An antibody Fv against a FeoA-like domain

A tyrosine on a β-strand, next to a histidine, is the landmark of this site. The target is a ferrous iron transporter FeoA-like domain-containing protein, and the binder is an antibody Fv, numbered sequentially along each chain. All structures and binding changes here are computed, and none has been measured.

Target sequence: MSESIQLHLLQRGQHGTITKVNGTGALRRRFVEMGIVKGETILLERHAPLGDPMAYFIKGYHLALRKEEAAQIEVVLG

Starting design: VH: QVQLKQSDAELVKPGASVKISCKASGYDFEVYAMHWVKQKPEQGLDWIGYILPELDLTKYNEKFKDKVTLTADKSSSTASMHLNSLTSEDSAVYFCKRTGPTEFYWGQGTTLTVSS VL: DILMTQSHKFMSTSVGDRVSITCKASQDVKNNVAWYQQKPGRSPKVLIYSATSRYTGVPDRFTGSGSGTDFTLTISNVQSEDLTDYFCQQDHSPHSTFGVGTKLELK

Co-folded model of the target and the binder:
């Protein structure tokens, strides 16, 4: 039903549920350590004026991600 | 090992300003928010706000918005809280903390005493 | 703001007893609750996160339960070092709030 999008495409104030975490080796391990795993809900709070980096809220804490990092994470809205 | 080391206790006069610092080590300082919390004796904990250093993004509890300014120095991995126009109501222990998905790190606290 | 209410500021117990400390949220916070222990002059130490998960190194006698609005920290077989302050925190919203605390005292 819902179409997945890359995390960096969320708009300010939107929630997404993580459906896939891409990336290789160290980056994927880093995402897991940050709690960026399938099934978690993530919120885009805002981004820098030029759209990169972005501030997210996940699992009760705030986290900055760069666009190329966020692009490795797929979400469905809601 | 993650450590949050706060600056020493301060004794200051009413009307002055003070900076309380929190030096972080053992994690990527820029990508996690640093929170600040106030604790007065016999009272609970009050959340003051946070700074997310990567974006220089701050968010404040409305009750502290005119009292507190949060800053971060990425090169030294140090977050700072600036309090202005001090009164006896500002006497408290102030904590920095950094929370992750399963991680709960607190600084040791900085006691601020405002006394005439 | 989400209010976290601990109905008892003081509770009396004895070493070896079982005691339950409660915390009520003013709105649904799901399981986004942590419990802290704080001794005088020290920073808070987390005992329980996500309402029920015991933090690394925390003894098994500390148990968290509840979800939604009603949360409980249970201490079984109370030890003398447990006679100190306990408080809850919600981190459901970006603006985290804390309970005022419950002081556990010797009966």
């Amino acid at each position: 039903m819902s179409e997945s999008i890359q995390l960096h495409l969320l708009q300010r104030g939107q929630h997404g549920t993580i459906t896939k975490v891409n990336g290789t080796g160290a980056l994927r391990r880093r995402f897991v350590e940050m709690g960026i795993v399938k099934g978690e809900t993530i919120l885009l709070e805002r981004h820098a004026p030029l759209g990169d980096p972005m501030a997210y809220f996940i699992k009760g804490y705030h986290l900055a991600l760069r666009k190329e990092e966020a692009a490795q994470i797929e979400v469905v809205l809601g | 090992q993650v450590q949050l080391k706060q600056s020493d206790a301060e004794l200051v006069k009413p009307g002055a300003s003070v900076k309380i610092s929190c030096k972080a080590s053992g994690y990527d300082f820029e990508v996690y928010a640093m929170h600040w919390v106030k604790q007065k004796p016999e009272q609970g904990l009050d959340w003051i706000g946070y700074i997310l250093p990567e974006l220089d993004l701050t968010k404040y509890n409305e009750k502290f918005k005119d009292k507190v300014t949060l800053t971060a120095d990425k090169s030294s991995s140090t977050a700072s809280m600036h309090l202005n126009s001090l009164t006896s109501e500002d006497s408290a222990v102030y904590f920095c903390k950094r929370t992750g998905p399963t991680e709960f790190y607190w600084g040791q606290g900085t006691t601020l005493t405002v006394s005439s | 703001d989400i209010l976290m209410t601990q109905s008892h500021k003081f509770m009396s117990t004895s070493v070896g007893d079982r005691v339950s400390i409660t915390c009520k949220a003013s709105q649904d916070v799901k399981n986004n609750v942590a419990w802290y222990q704080q001794k005088p002059g020290r920073s808070p130490k987390v005992l329980i996160y996500s309402a029920t998960s015991r933090y690394t190194g925390v003894p098994d006698r500390f148990t968290g339960s509840g979800s939604g609005t009603d949360f409980t920290l249970t201490i079984s077989n109370v030890q003398s070092e447990d006679l100190t302050d306990y408080f809850c925190q919600q981190d459901h919203s970006p603006h985290s709030t804390f309970g005022v605390g419950t002081k556990l005292e010797l009966k």

At the start, heavy-chain CDR-H1 runs along the target strand from Tyr61 to Ala64. CDR-H2 covers the patch around target Pro53 and Ala55, CDR-H3 meets target Met34 and Lys59, and light-chain CDR-L3 reaches target Phe57. Each step is compared with the baseline, the best design so far.

Step 1. The binder is modified by heavy-chain Glu30 to Arg in CDR-H1 and Tyr50 to Met in CDR-H2, and its predicted affinity holds about steady. Glu30 only grazes target Ala64, and the arginine finds no lasting partner. Met50 still packs on target His62 but gives up the hydrogen bond to target Glu45, which pairs with heavy-chain Lys59 instead. Heavy-chain Val31 gains packing on target Ala64, while heavy-chain Asp28 loses its salt bridge to target Arg30. Gains and losses may cancel, and neither change is kept.

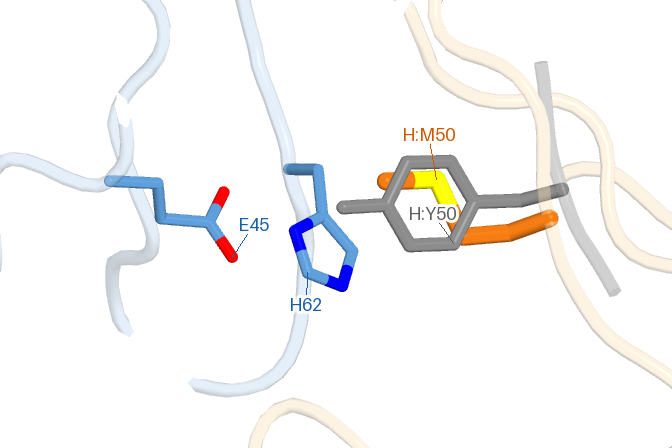
Heavy-chain Tyr50 to Met beside target Glu45 and His62, with the old side chain gray, the new one orange and target residues blue. Each close-up shows one of several predicted models, with close polar atoms joined by dashes; only those that persist from model to model count as bonds in the text.

Step 2. For heavy-chain Gly100 to Met in CDR-H3, the prediction is weaker binding. The glycine just brushes target Tyr61, and the methionine variant cannot be placed with confidence. The loop may lack room for a side chain or need glycine's backbone freedom. Gly100 stays.

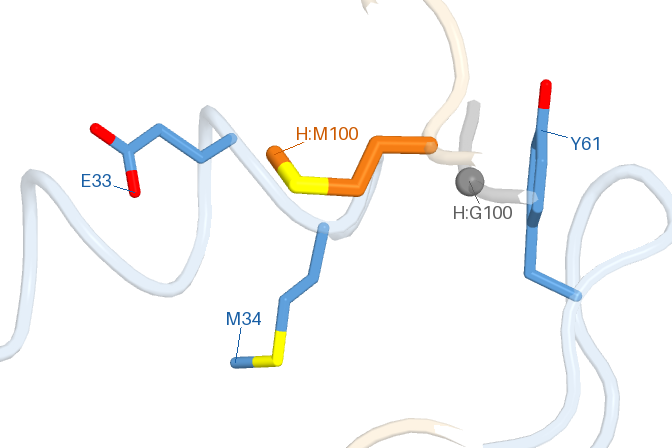
Heavy-chain Gly100 to Met, with target Glu33, Met34 and Tyr61.

Step 3. With heavy-chain Thr99 to Ile and Pro101 to Asp, both in CDR-H3, the modelled interface is likely better than the baseline's. Ile99 packs on target Tyr61, which the threonine hardly reaches. Asp101 keeps the proline's contacts with target Met34, Gly35, Lys59 and Tyr61, and adds a salt bridge to that lysine. Either the hydrophobic contact or the charge pair could outweigh the loss of heavy-chain Tyr50's hydrogen bond to target Glu45. Both changes enter the baseline.

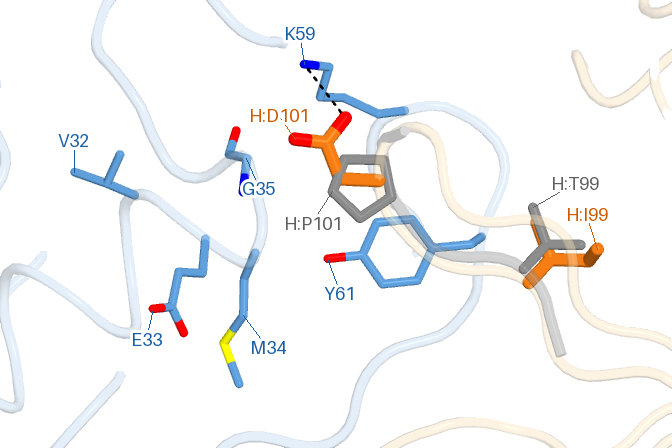
Heavy-chain Thr99 to Ile and Pro101 to Asp, with target Met34, Gly35, Lys59 and Tyr61.

Step 4. Heavy-chain Asp101 to Asn sends predicted affinity up. The packing is preserved, the salt bridge to target Lys59 becomes a hydrogen bond, and a new hydrogen bond reaches the backbone of target Glu33. An amide can donate to a backbone carbonyl while accepting from a lysine, which a carboxylate cannot, and that probably explains the gain. Asn101 is carried forward.

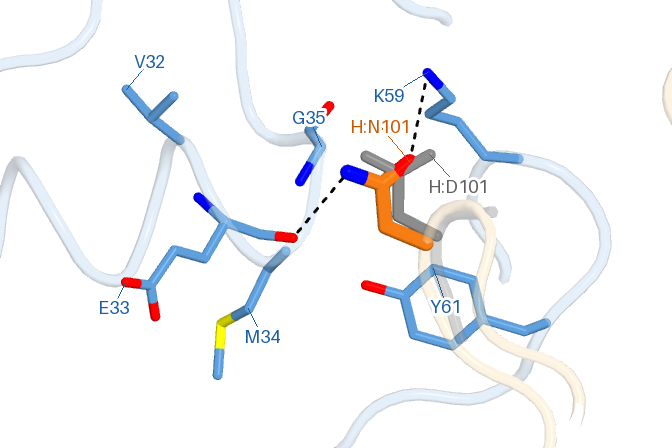
Heavy-chain Asp101 to Asn, with target Glu33, Met34, Gly35, Lys59 and Tyr61.

Step 5. Heavy-chain Ala33 to Gly in CDR-H1 and Leu55 to Lys in CDR-H2 alter the binder together, and predicted affinity falls sharply. Gly33 trades packing on target His62 for a backbone hydrogen bond. Leu55 nestles against target His47, Pro53, Met54 and Ala55, whereas the lysine retains only Pro53. The pose shifts, and light-chain Pro94 meets target Glu45. Heavy-chain Asp28 loses its salt bridge, Glu54 its packing on target Ala64, and Asn101 its bond to target Lys59. A charge plausibly suits the leucine's niche poorly, though the glycine may contribute. Both changes are dropped.

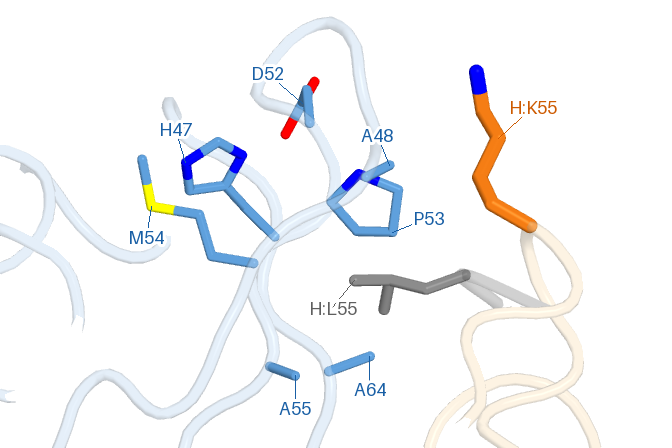
Heavy-chain Leu55 to Lys, with target His47, Pro53, Met54 and Ala55.

Step 6. For heavy-chain Tyr32 to Asn in CDR-H1, the computed verdict is much worse. The tyrosine lies against target Tyr61 and Leu63, and no reliable pose emerges without it. A short polar amide presumably cannot cover that hydrophobic surface. The baseline keeps Tyr32.

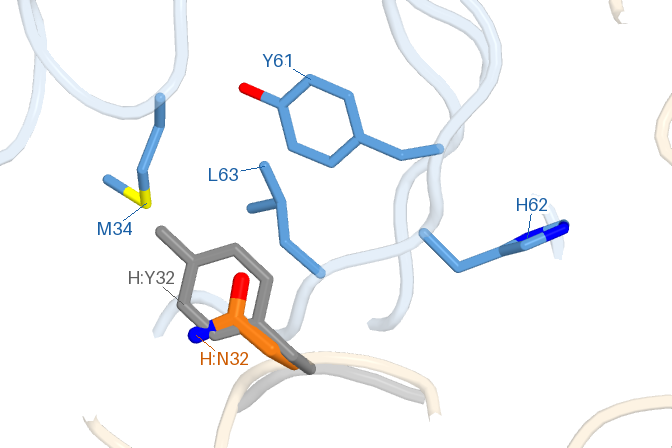
Heavy-chain Tyr32 to Asn, with target Met34, Tyr61, His62 and Leu63.

Step 7. Heavy-chain Gly100 to Asp gives an interface predicted to be far poorer than the baseline's. The glycine's light touch on target Tyr61 again gives way to an uncertain pose. Since hydrophobic and acidic replacements both lose ground, the trouble may be having a side chain at all. The change is discarded.

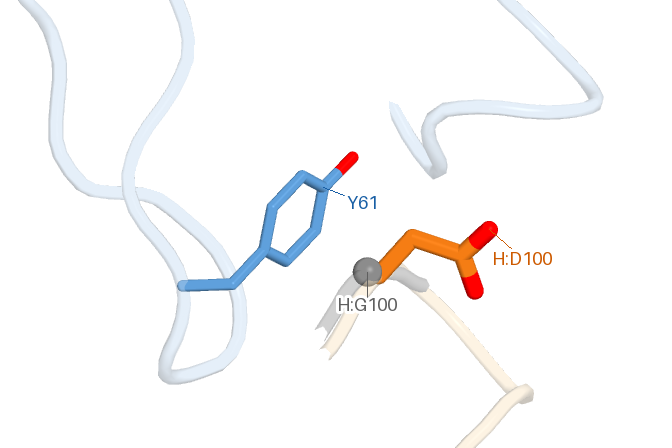
Heavy-chain Gly100 to Asp beside target Tyr61.

Step 8. With heavy-chain Glu54 to Tyr in CDR-H2 and light-chain Ser93 to Leu in CDR-L3, expected affinity goes up. Tyr54 keeps the contacts with target Pro53 and Ala64, and packs on target Arg66 in place of the glutamate's salt bridge. Aromatic rings often sit well against arginine. Leu93 packs on target Phe57, which the serine only skims. Both probably bury more surface, but their shares cannot be separated. Both join the baseline.

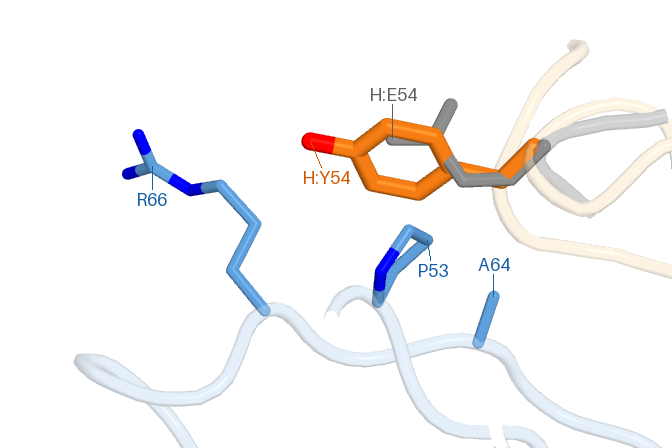
Heavy-chain Glu54 to Tyr, with target Pro53, Ala64 and Arg66.

Step 9. The binder takes heavy-chain Leu55 to Tyr and Asn101 to His, and its predicted affinity drops steeply. The leucine, which by now also touches target Ala48, reaches target Met54 and Ala55, and the tyrosine misses both. His101 packs on target Glu33 and the asparagine's other neighbors but makes neither hydrogen bond. Light-chain Pro94 gains contact with target Phe57. Either ring could be responsible for the drop, and neither is kept.

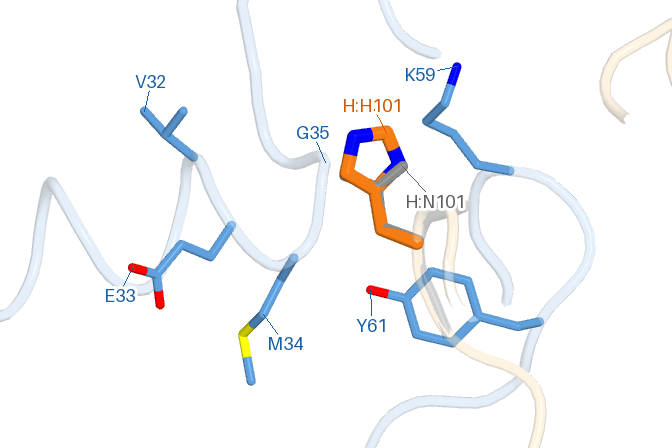
Heavy-chain Asn101 to His, with target Glu33, Met34, Gly35, Lys59 and Tyr61.

Step 10. For heavy-chain Asn101 to Tyr, the call is weaker predicted binding. The ring packs on target Glu33, Met34, Gly35, Lys59 and Tyr61, but the hydrogen bonds to the Glu33 backbone and Lys59 disappear. Extra bulk apparently cannot replace well-placed polar contacts, so Asn101 remains.

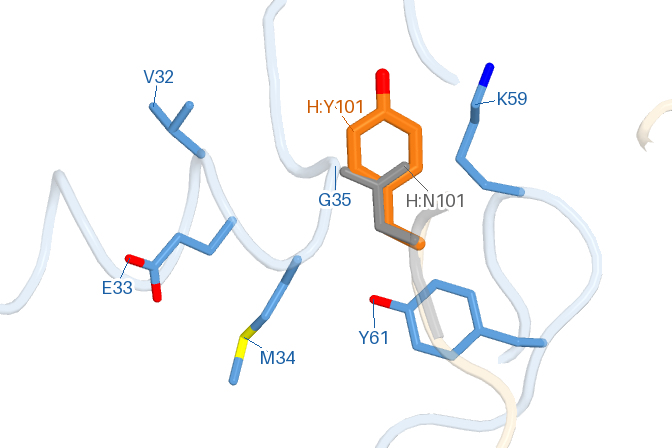
Heavy-chain Asn101 to Tyr, with target Glu33, Met34, Gly35, Lys59 and Tyr61.

Step 11. Heavy-chain Leu55 to Tyr, this time alone, leaves the modelled interface far worse than the baseline's. The ring holds target Ala48 and Pro53 but loses His47, Met54 and Ala55, and heavy-chain Asn101 loses its bond to target Lys59. This change could by itself account for step 9. The niche seems to fit a compact, branched side chain better than a long or flat one, and Leu55 stays.

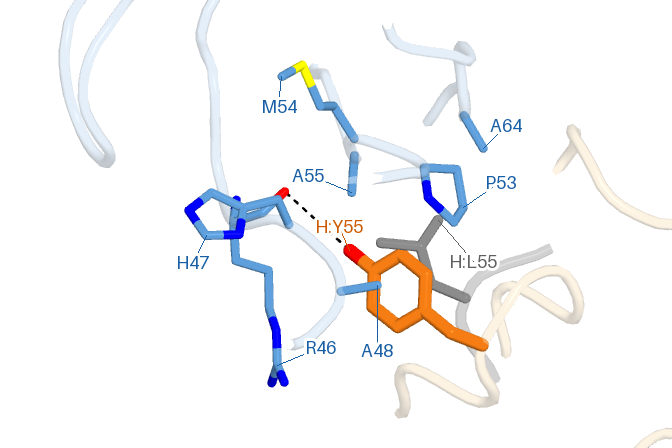
Heavy-chain Leu55 to Tyr, with target His47, Ala48, Pro53, Met54 and Ala55.

Step 12. Heavy-chain Leu57 to Trp in CDR-H2, paired with Asn101 to His, moves predicted affinity down. The tryptophan keeps the leucine's contact with target Arg46 and spreads onto target His47, Ala48 and Ala55. His101 again lacks both of the asparagine's hydrogen bonds. Their loss may outweigh the broader packing, but the tryptophan's own effect is unknown. Neither change goes forward.

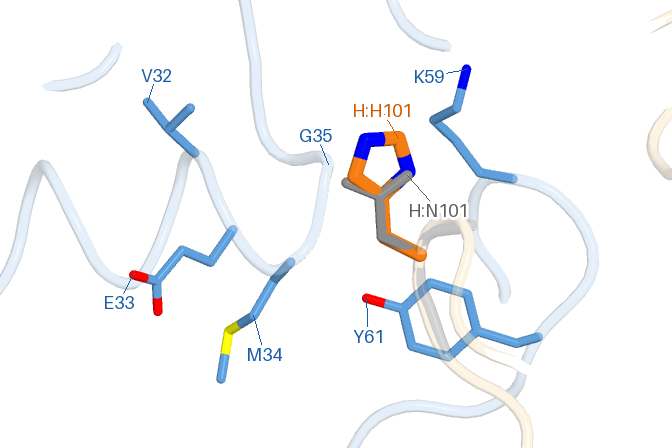
Heavy-chain Asn101 to His among target Val32, Glu33, Met34, Gly35, Lys59 and Tyr61.

Step 13. Heavy-chain Asp28 to Leu and Tyr32 to Lys modify CDR-H1, and computed affinity falls a long way. The pair removes the acid that meets target Arg30 and the ring that covers target Tyr61 and Leu63, and no trustworthy pose results. Step 6 suggests that losing the ring could be enough, leaving the leucine's part unclear. The baseline is unchanged.

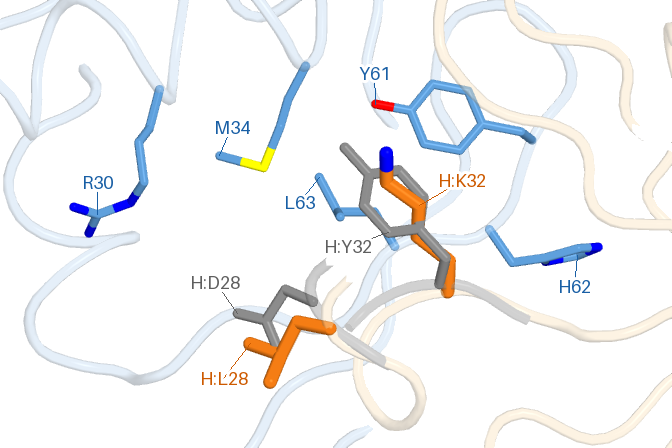
Heavy-chain Asp28 to Leu and Tyr32 to Lys, with target Arg30, Tyr61 and Leu63.

Step 14. For heavy-chain Glu30 to Tyr with Gly100 to Tyr, the prediction is much weaker binding. The original residues only graze target Ala64 and Tyr61, respectively, yet the variant has no dependable pose. Given steps 2 and 7, replacing the glycine is the likelier cause, although Tyr30 is not tested alone. Both are set aside.

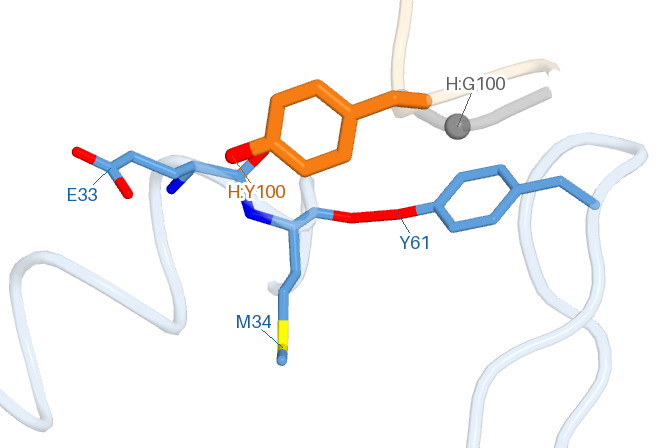
Heavy-chain Gly100 to Tyr, with target Glu33, Met34 and Tyr61.

Step 15. With heavy-chain Val31 to Ile in CDR-H1, the predicted interface is about equal to the baseline's. Isoleucine preserves the packing on target Leu63 and the backbone hydrogen bond to target Ala64, and adds packing on that alanine. Heavy-chain Asp28 loses its salt bridge to target Arg30, perhaps offsetting the addition. Val31 is retained.

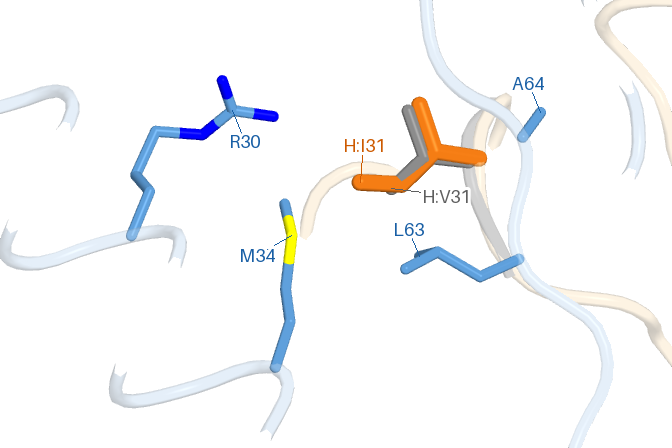
Heavy-chain Val31 to Ile, with target Arg30, Leu63 and Ala64.

Step 16. Heavy-chain Leu52 to Ile in CDR-H2 lowers expected affinity. Leucine packs on target Ala55 and Ala64, while its isomer only brushes these and target His62. Branching nearer the backbone probably spoils the fit against the two alanines. Heavy-chain Tyr50 regains its bond to target Glu45, and light-chain Asp91 and Pro94 pick up target Gly60 and Glu45, respectively, apparently without compensating. Leu52 stays.

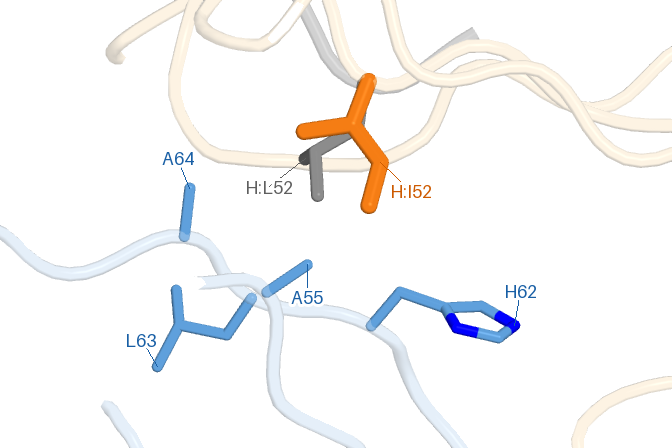
Heavy-chain Leu52 to Ile, with target Ala55, His62 and Ala64.

Step 17. The binder receives heavy-chain Tyr50 to Phe and Leu57 to Asn, and its predicted affinity falls markedly. Phe50 packs on target His62 as the tyrosine does. Asn57 keeps the contact with target Arg46 and adds a hydrogen bond to it, while heavy-chain Asn101 loses its bond to target Lys59. These small differences do not explain so large a drop. Neither change is kept.

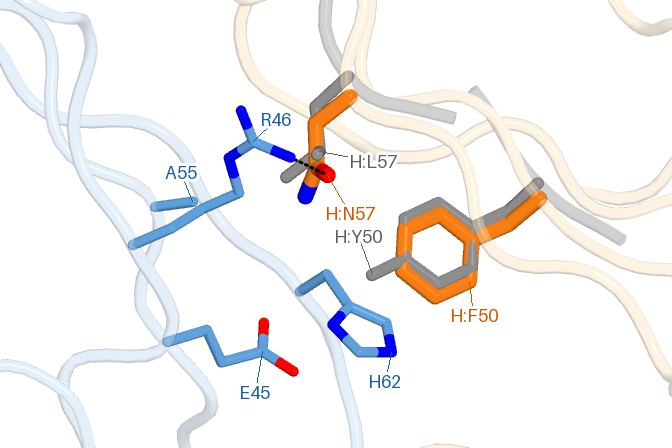
Heavy-chain Tyr50 to Phe and Leu57 to Asn, with target Glu45, Arg46, Ala55 and His62.

The best design overall comes from step 8, with heavy-chain Tyr54, Ile99 and Asn101 and light-chain Leu93. It has a confidently modelled interface and is predicted to bind far better than the starting design.

Final design: VH: QVQLKQSDAELVKPGASVKISCKASGYDFEVYAMHWVKQKPEQGLDWIGYILPYLDLTKYNEKFKDKVTLTADKSSSTASMHLNSLTSEDSAVYFCKRIGNTEFYWGQGTTLTVSS VL: DILMTQSHKFMSTSVGDRVSITCKASQDVKNNVAWYQQKPGRSPKVLIYSATSRYTGVPDRFTGSGSGTDFTLTISNVQSEDLTDYFCQQDHLPHSTFGVGTKLELK

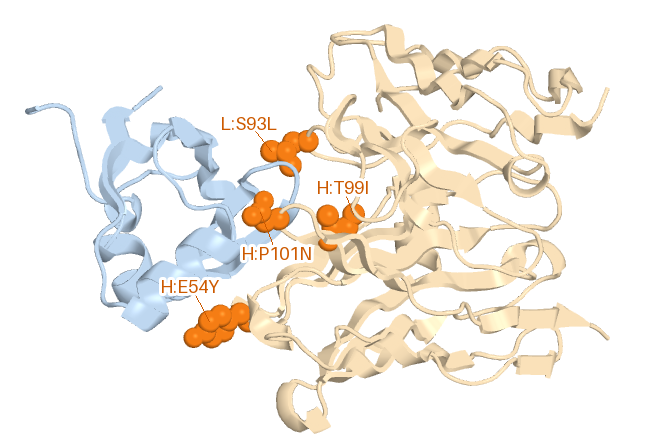
The final complex, with the target pale blue, the binder pale orange and side chains that differ from the start as orange spheres.

Against this target, the predictions favor close hydrophobic packing with a few well-placed polar groups. Heavy-chain Tyr32 covers target Tyr61 and Leu63, while heavy-chain position 31 accepts valine or isoleucine and bonds to the backbone of target Ala64. Heavy-chain positions 52 and 55 prefer leucine over the patch around target Ala55. Heavy-chain position 101 does best with asparagine, bridging the target's Glu33 backbone and Lys59, and position 100 with glycine.

The predictions also favor heavy-chain Ile99 on target Tyr61, heavy-chain Tyr54 on target Arg66 and light-chain Leu93 on target Phe57, though each arrives as half of a pair. They argue against any side chain at heavy-chain position 100, non-aromatic polar residues at 32, isoleucine at 52, and tyrosine at 55 or 101. Histidine at 101, lysine at 55 and the combination of heavy-chain Phe50 and Asn57 also look best avoided, on the less direct evidence of paired changes.